FliW is a bacterial flagellar assembly factor. The target here was a FliW sequence from Planctomycetota, possibly a single domain of the protein, and the binder was a nanobody of 122 residues.

Target sequence: MEAESHLLTIASTRFGELQLEEDDLLYFPDGLLGLESCQRWILLIDWDHAACGWLQSATVPEIALAVVSPRRFVPDYQIRTTPAELQSLQLENLTEAQVLVIVGKNSCGQTLNLKAPLILNPTHRLGRQIIAKGDLPVRYVLPLSPTQLLKLAS

Starting nanobody: QVQLQESGGGLVQAGGSLRLSCAASGSFLSLVRMGWYRQAPGKEREFVATISSSGSTNYADSVKGRFTISRDNAKNTVYLQMNSLKPEDTAVYYCAVILIGSAPRGEPLAYWGQGTQVTVSS

Computed backbone of the complex, before any changes:
Amino acid sequence: MEAESHLLTIASTRFGELQLEEDDLLYFPDGLLGLESCQRWILLIDWDHAACGWLQSATVPEIALAVVSPRRFVPDYQIRTTPAELQSLQLENLTEAQVLVIVGKNSCGQTLNLKAPLILNPTHRLGRQIIAKGDLPVRYVLPLSPTQLLKLAS
Amino acid sequence: QVQLQESGGGLVQAGGSLRLSCAASGSFLSLVRMGWYRQAPGKEREFVATISSSGSTNYADSVKGRFTISRDNAKNTVYLQMNSLKPEDTAVYYCAVILIGSAPRGEPLAYWGQGTQVTVSS
């Protein structure tokens, strides 16, 4: 059996050496805002906090971004996209997509960038970061949860 | 936390069929690889099948042509259609969410379900 001919190894400063298959990669043709040259990414799920994940650059070991599904924290979160944005992802509408937002922090605590979500097509494993229309915050401060806290690796 | 619930196991005669289901809950599940593993009495857990979010599949040689893995991303559910069952397929079948970095020949880094018993009688 030659089961390992598709196996890729990715270096991560945060997570060490990662082994994955080629179709585990997420492709962002335009990269991310401020990281336009980083087109290949992998999603790692936090074992202890499945509400939180890490978007690890497959090419730059030092770059990993904490992400969440925003409706876990903002249940009525809604975004609007242009037809061109959906077409570039091979999507007919957002009901086919997975939406993620980047977790940051400031002096007030952990924040979500609700203004610039990541839109992903799980079937074609394509992603794009957009600037959502409307009055959405770049730094939405997360309220304290007595039963669930986001765990961000330092 | 990822929660996995298997169903569809049972007793079936050789040559018969069963369909296993695994309902998953948790964030990001539409984006991850899922799979089925099995453990027979006195044996180590072994790989059966995996499926990526894009639908790419891999099978153990012992089940190719007889078993089919599929998934419904909208329901976060993965299925294993098992046809032409043999007594050698008797095992506890485990659903898995497969974490990246898993060794392909060893037990993967995965979140596991509780398992469902499949017994194939002659």

The site on FliW included an acidic stretch (Glu21, Asp23 and Asp24), a largely nonpolar surface (Leu43, Ile45, Val68, Leu100 and Leu120), a loop carrying Trp47, and the region around Pro122 and Arg125. The nanobody met it with its three binding loops, CDR1, CDR2 and CDR3. Residues are numbered sequentially along each chain, not by an antibody scheme, and all mutations were in the nanobody.

All structures and changes in binding described here were computed, not measured. Each mutant was made from the current lead, at first the starting nanobody, and compared with it.

## Mutant 1: positions 28, 31 and 100

The first mutant was Phe28Asp/Leu31Met/Ile100Asn. In CDR1, Phe28 lay against FliW Leu43, Ile45, Val68 and Leu100, and Leu31 against FliW Leu43, Leu120 and Pro122. In CDR3, Ile100 touched FliW Leu20, Ile42 and Leu44.

The predicted consequence was a loss of binding, and the mutant was set aside. The nanobody shifted: Asp28 only grazed FliW Gln98, and Asn100 moved to FliW Trp47. Met31 preserved the leucine's contacts, so placing polar groups on two nonpolar surfaces was the likelier cause.

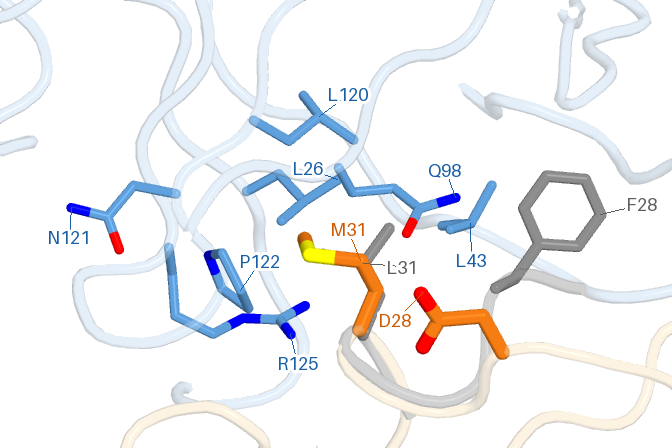
Leu31Met and Phe28Asp near FliW Leu43, Gln98 and Leu120, with old side chains gray, new ones orange and target residues blue. Here and below, any dashes link polar atoms that lie close in one sampled model; a bond that most other predictions lack is treated as absent in the text.

## Mutant 2: positions 28, 32 and 110

Phe28Val/Val32Trp/Ala110Leu replaced the same phenylalanine, a valine resting on FliW Ile45, and a CDR3 alanine that brushed FliW Trp47.

Under these mutations, predicted binding was worse, and the lead stood. In a shifted pose, Val28 contacted only FliW Gln98, Trp32 stayed on Ile45 and Leu110 found no steady partner. Valine was probably too short to fill the ring's place.

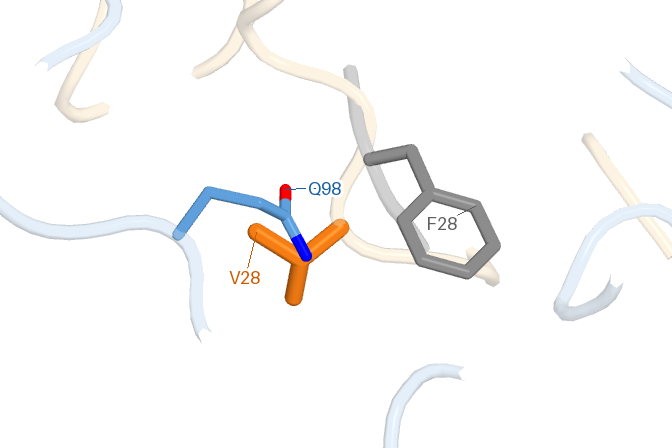
Phe28Val beside FliW Gln98, with the old binder laid onto the new pose.

## Mutant 3: positions 28 and 111

Phe28Tyr/Tyr111Glu added a hydroxyl to the CDR1 ring and removed a CDR3 ring that leaned on FliW Trp47.

Owing to this pair, the modelled complex weakened, and neither mutation was kept. Tyr28 hydrogen-bonded to the backbone of FliW Ala51 and Ser69 but lost Leu43 and Gly53, while Glu111 made no lasting contact. The new bonds apparently did not repay the lost packing.

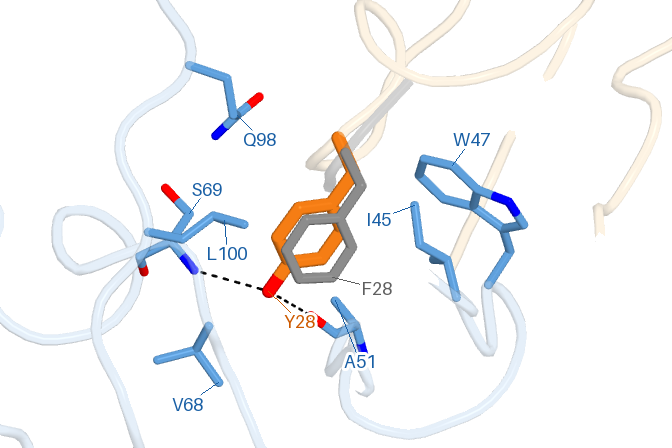
Phe28Tyr among FliW Ile45, Ala51, Val68 and Ser69.

## Mutant 4: positions 28, 99 and 111

Phe28Leu/Leu99Ile/Tyr111Ile put aliphatic side chains on FliW's nonpolar surface and at two CDR3 positions that touched its Trp47.

The variant was predicted to underperform the current lead and was dropped. Ile99 still met Trp47, but Ile111 hardly did, and Leu28 no longer reached FliW Val68 or Leu100. Hydrophobicity alone seemed a poor substitute for the reach of a ring.

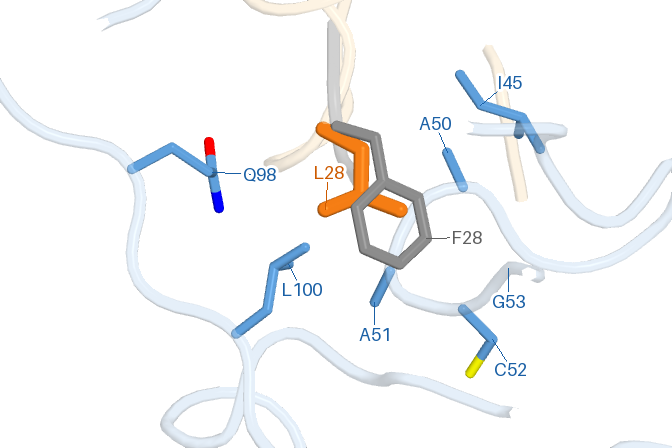
Phe28Leu near FliW Ile45, Ala51, Cys52 and Leu100.

## Mutant 5: positions 52, 53 and 99

Ser52His/Ser53Phe/Leu99Met changed two CDR2 serines and the leucine on FliW Trp47. Ser52 hydrogen-bonded to FliW Asp23, and Ser53 to FliW Arg125 and the Pro122 backbone.

The computed result was a gain in binding, and this mutant became the current lead. His52 rested on Asp23 and bonded to FliW Asp24, Phe53 spread across FliW Asp24, Leu26, Pro122 and Arg125, and Met99 stayed on Trp47. The added buried surface may have outweighed the lost hydrogen bonds, though no single mutation could be credited.

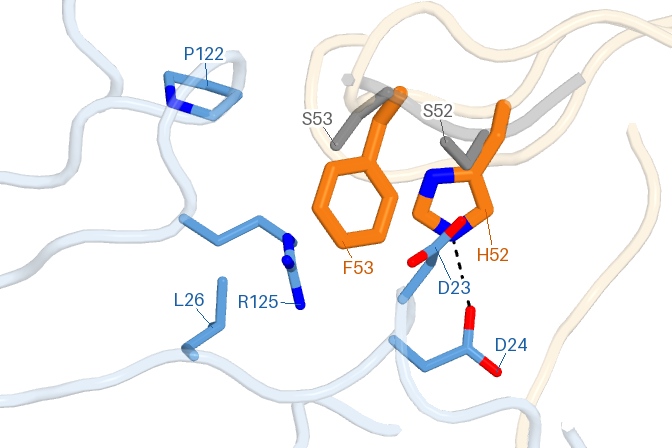
Ser53Phe and Ser52His beside FliW Asp23, Asp24, Pro122 and Arg125.

## Mutant 6: positions 101 and 111

Gly101Asp/Tyr111Ala altered a CDR3 glycine that skimmed FliW Leu20 and the tyrosine on FliW Trp47.

With these mutations, predicted binding was far worse, and the lead was retained. No reliable pose emerged, so contacts could not explain the result. Losing the ring could have contributed, as could adding negative charge near an acidic site.

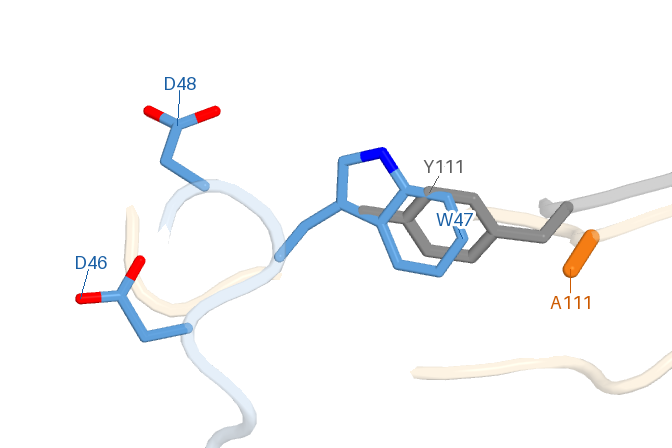
Tyr111Ala near FliW Asp46, Trp47 and Asp48.

## Mutant 7: positions 30, 53 and 54

In the lead, Ser30 hydrogen-bonded to FliW Gln98, Phe53 covered FliW Leu26 and Pro122, and Ser54 touched FliW Arg125. Ser30Ala/Phe53Leu/Ser54Phe replaced all three.

The complex was predicted to weaken greatly, and the mutant was discarded. Its placement was uncertain, leaving a lost hydrogen bond and crowding at position 54 as conjectures.

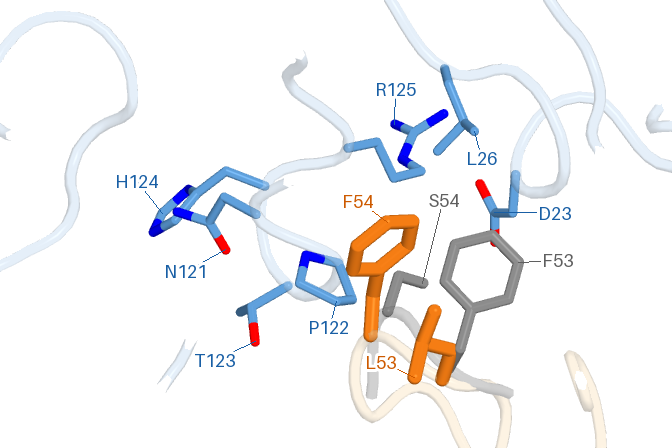
Ser54Phe and Phe53Leu near FliW Pro122, Thr123 and Arg125, with the variant laid onto the earlier pose.

## Mutant 8: positions 28, 33 and 53

Phe28Asn/Arg33His/Phe53Asn exchanged the rings on FliW Ile45 and Pro122 for amides, and replaced an arginine that formed a salt bridge with FliW Glu21.

This variant fell far short of the current lead in predicted binding and went no further. It had no dependable pose. Giving up two packed rings and a charge pair together plausibly left too little to hold it.

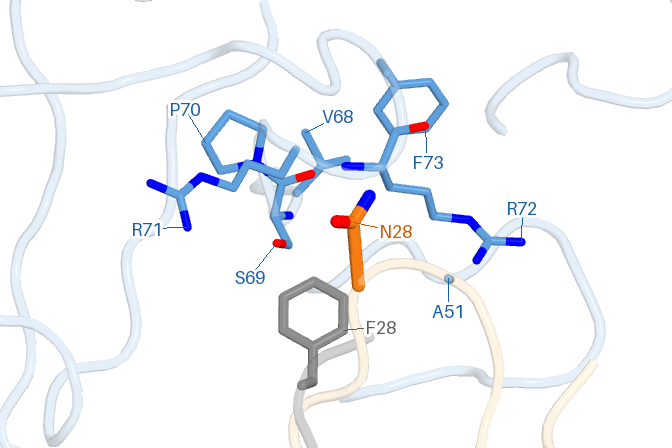
Phe28Asn near FliW Ala51, Val68 and Ser69, with the variant laid onto the earlier pose.

## Mutant 9: positions 28 and 102

Phe28Val/Ser102Thr shortened the side chain on FliW Leu43, Ile45 and Val68, and added a methyl group to a CDR3 serine with no steady partner.

The outcome was a large predicted loss, so the lead stayed. The nanobody could not be placed with confidence. Since the serine mutation was conservative, suspicion fell mainly on the missing ring.

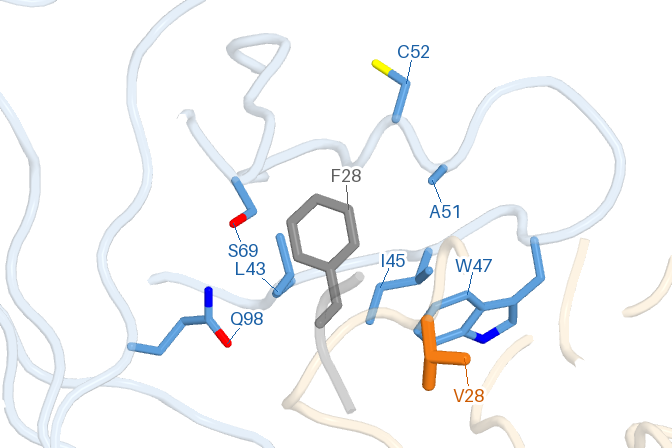
Phe28Val near FliW Leu43, Ile45 and Cys52, with the variant laid onto the earlier pose.

## Mutant 10: positions 52, 53 and 99

His52Ser/Phe53Ser/Met99Gly restored the original serines where side chains had reached FliW Asp24 and Leu26, and removed the methionine from FliW Trp47.

Under these mutations, predicted binding was about the same, and the lead was not replaced. The serines recovered their hydrogen bonds, Leu31 regained FliW Leu120 and Arg125, and Gly99 scarcely touched Trp47. CDR2 thus seemed able to use either polar bonds or packing, which cautioned against crediting Phe53 for the earlier gain.

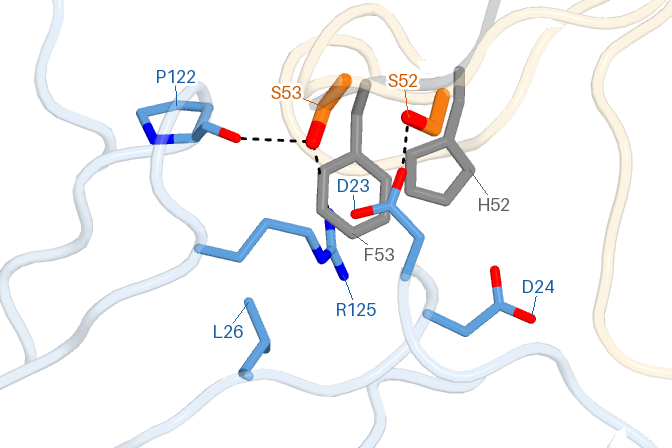
Phe53Ser and His52Ser beside FliW Asp23, Asp24, Pro122 and Arg125.

## Mutant 11: positions 54 and 100

Ser54Arg/Ile100Val enlarged the serine against FliW Arg125 and trimmed an isoleucine that now only brushed FliW Leu20, Leu44 and their neighbors.

Owing to this pair, the modelled complex weakened sharply, and it was rejected. Val100 packed against FliW Leu18, Leu20 and Leu44. Arg54 formed a salt bridge with FliW Asp23 but sat close to the like-charged Arg125, while His52 and Phe53 lost hold of FliW Asp24. A long side chain may have disturbed CDR2, with repulsion adding to the cost.

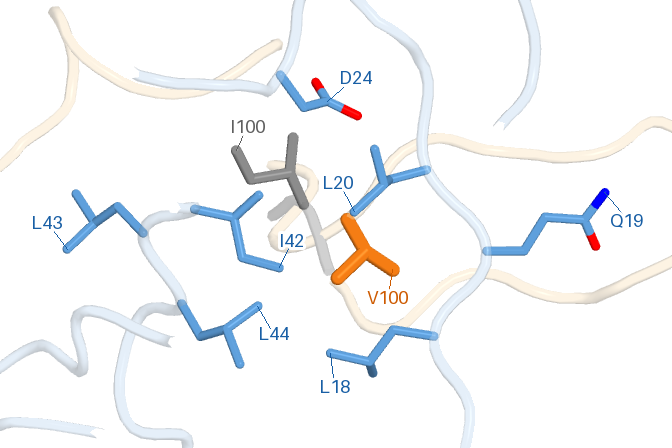
Ile100Val among FliW Leu18, Leu20 and Leu44.

## Mutant 12: positions 52, 58 and 98

His52Asn/Asn58Phe/Ile98Pro changed the histidine on FliW Asp23 and Asp24, along with a CDR2 and a CDR3 residue that lacked steady contacts.

The variant outperformed the current lead in predicted binding and took its place. Asn52 hydrogen-bonded to Asp24 and the Asp23 backbone, Phe58 reached FliW Glu4, and the Pro98 backbone bonded to FliW Trp47. Arg33 lost its salt bridge to FliW Glu21. The amide probably suited the acidic stretch and proline may have steadied CDR3, but their effects were not separated.

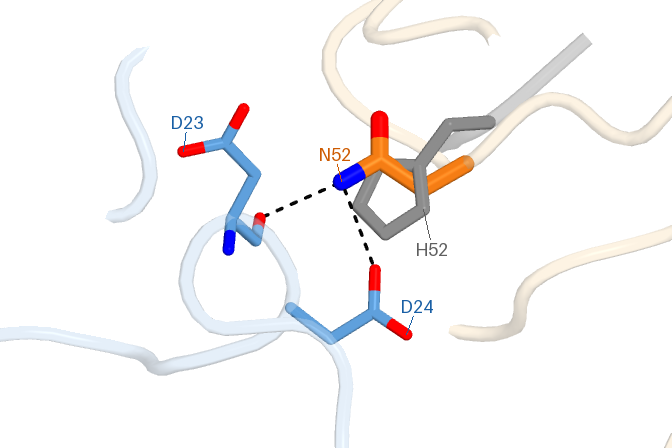
His52Asn beside FliW Asp23 and Asp24.

## Mutant 13: positions 100, 102 and 111

Ile100Phe/Ser102Asp/Tyr111Asn lay wholly in CDR3. Ile100 now contacted FliW Phe15, Leu44, Ile45 and Asp46, and Ser102 grazed FliW Gln19. Tyr111 rested on FliW Trp47 and hydrogen-bonded to FliW Asp48.

The predicted effect was a large loss, and the lead remained. Without a trustworthy pose the cause stayed open, although this was another setback involving Tyr111.

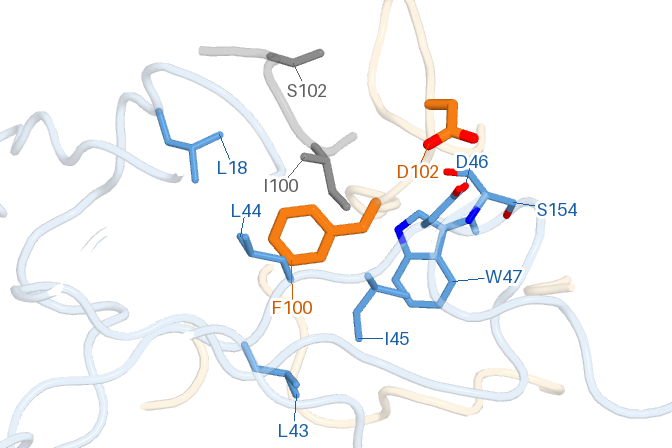
Ile100Phe and Ser102Asp near FliW Leu44, Ile45 and Asp46, with the variant laid onto the earlier pose.

## Mutant 14: positions 31, 52 and 53

Leu31Tyr/Asn52Tyr/Phe53Arg replaced the leucine on FliW Leu43 and Leu120, the asparagine bonded to FliW Asp24, and the ring on FliW Pro122 and Arg125.

Here, computed binding was far worse, and nothing was carried forward. No convincing pose was found. The tyrosines may have been too bulky, and Arg53 risked repulsion from Arg125.

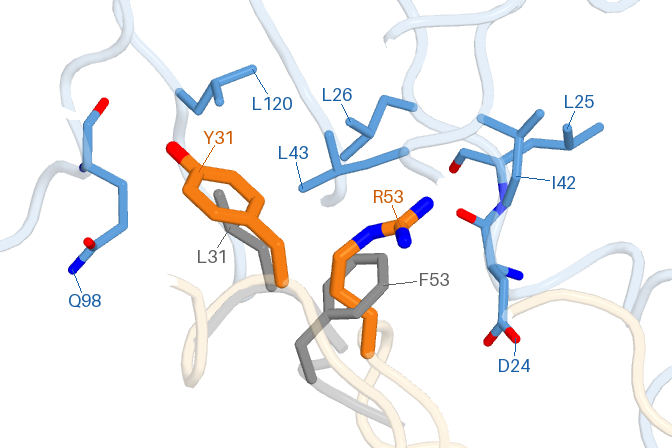
Leu31Tyr and Phe53Arg near FliW Leu26, Leu43 and Leu120, with the variant laid onto the earlier pose.

## Mutant 15: positions 28 and 31

Phe28Leu/Leu31Phe swapped two CDR1 side chains that both touched FliW Leu43 and Leu100.

Owing to the swap, the complex was predicted to weaken markedly, and the lead was kept. The pose was again unresolved. Because composition was unchanged, the result suggested that each position needed its own shape.

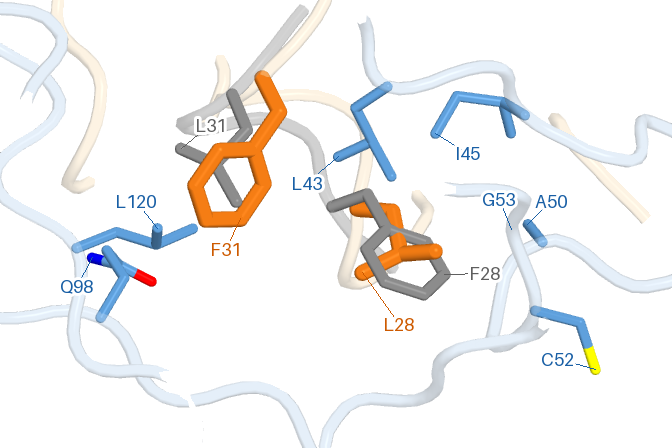
Phe28Leu and Leu31Phe near FliW Leu43, Ile45 and Leu120.

## Mutant 16: positions 30 and 99

Ser30Asn/Met99Lys changed the serine bonded to FliW Gln98 and a methionine that no longer had a steady partner.

This variant surpassed the current lead in predicted binding and was adopted. Asn30 kept the Gln98 bond, Lys99 made no stable contact, and nanobody Ser27 gained a bond to the FliW Ala50 backbone. The contacts explained little, though lysine might have offered longer-range attraction to the acidic target.

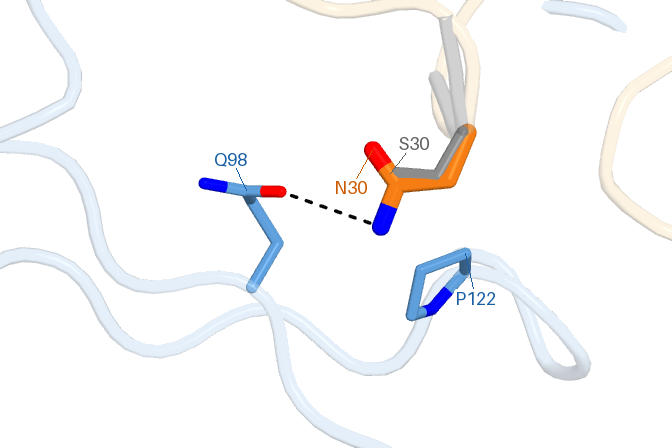
Ser30Asn beside FliW Gln98 and Pro122.

## Mutant 17: positions 27, 54 and 98

Ser27Tyr/Ser54Ile/Pro98Gly replaced a serine bonded to FliW Ala50 and Arg72, another touching FliW Thr123 and Arg125, and the proline bonded to FliW Trp47.

The consequence was a large predicted loss, and the lead held. Tyr27 packed against FliW Ala51 and Arg72 but formed neither hydrogen bond, while Ile54 and Gly98 kept their predecessors' contacts. The missing bonds, bulk at position 54 or a looser CDR3 could each have contributed.

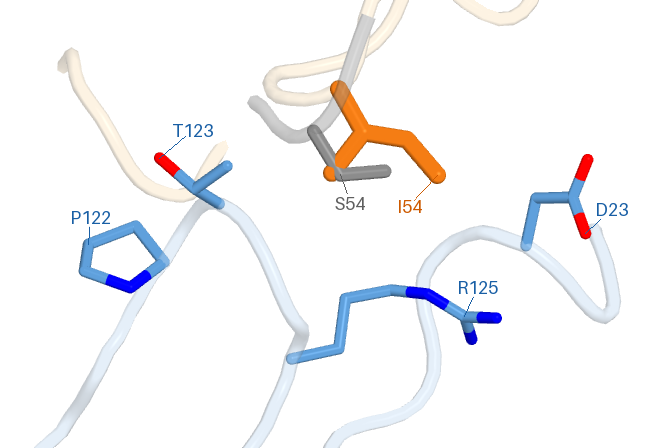
Ser54Ile near FliW Asp23, Thr123 and Arg125.

## The resulting nanobody

Mutant 16 was the best design overall, with a confidently modelled interface and far better predicted binding than the start. It carried Ser30Asn/Ser52Asn/Ser53Phe/Asn58Phe/Ile98Pro/Leu99Lys.

Final nanobody: QVQLQESGGGLVQAGGSLRLSCAASGSFLNLVRMGWYRQAPGKEREFVATINFSGSTFYADSVKGRFTISRDNAKNTVYLQMNSLKPEDTAVYYCAVPKIGSAPRGEPLAYWGQGTQVTVSS

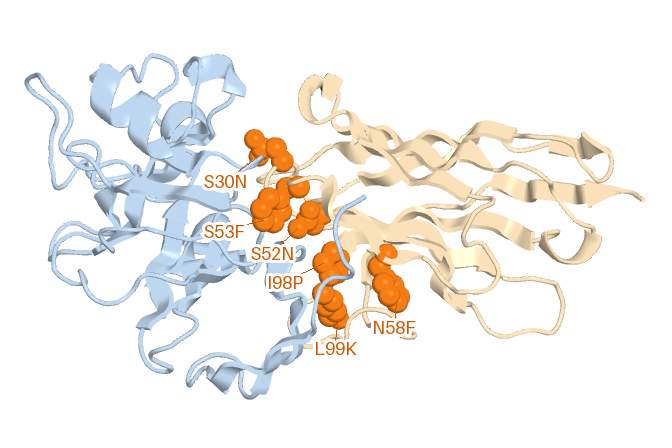
The whole final complex, with FliW pale blue, the nanobody pale orange and side chains that differ from the start as orange spheres.

The predictions favored a binder anchored by Phe28 and Leu31 on FliW's nonpolar surface around Leu43, with Ile100 against FliW Phe15, Leu44 and Ile45, and Tyr111 on FliW Trp47 and Asp48. Every mutant that altered one of these four fared worse, although no mutation was tested alone.

Around this core, they favored compact hydrogen-bonding side chains: Ser27 toward FliW Arg72, Asn30 toward Gln98, and Asn52 toward Asp23 and Asp24. In the final model, the nanobody's Arg33 and Arg105 paired with FliW Asp24 and Glu21, respectively. Phe58 and Pro98 belonged to a favorable combination, position 53 accepted phenylalanine or serine, and position 99 tolerated varied chemistry.

The predictions weighed against smaller or more polar residues at position 28, rings at 31, bulky side chains at 54, loss of the tyrosine at 111, and new positive charge beside FliW Arg125.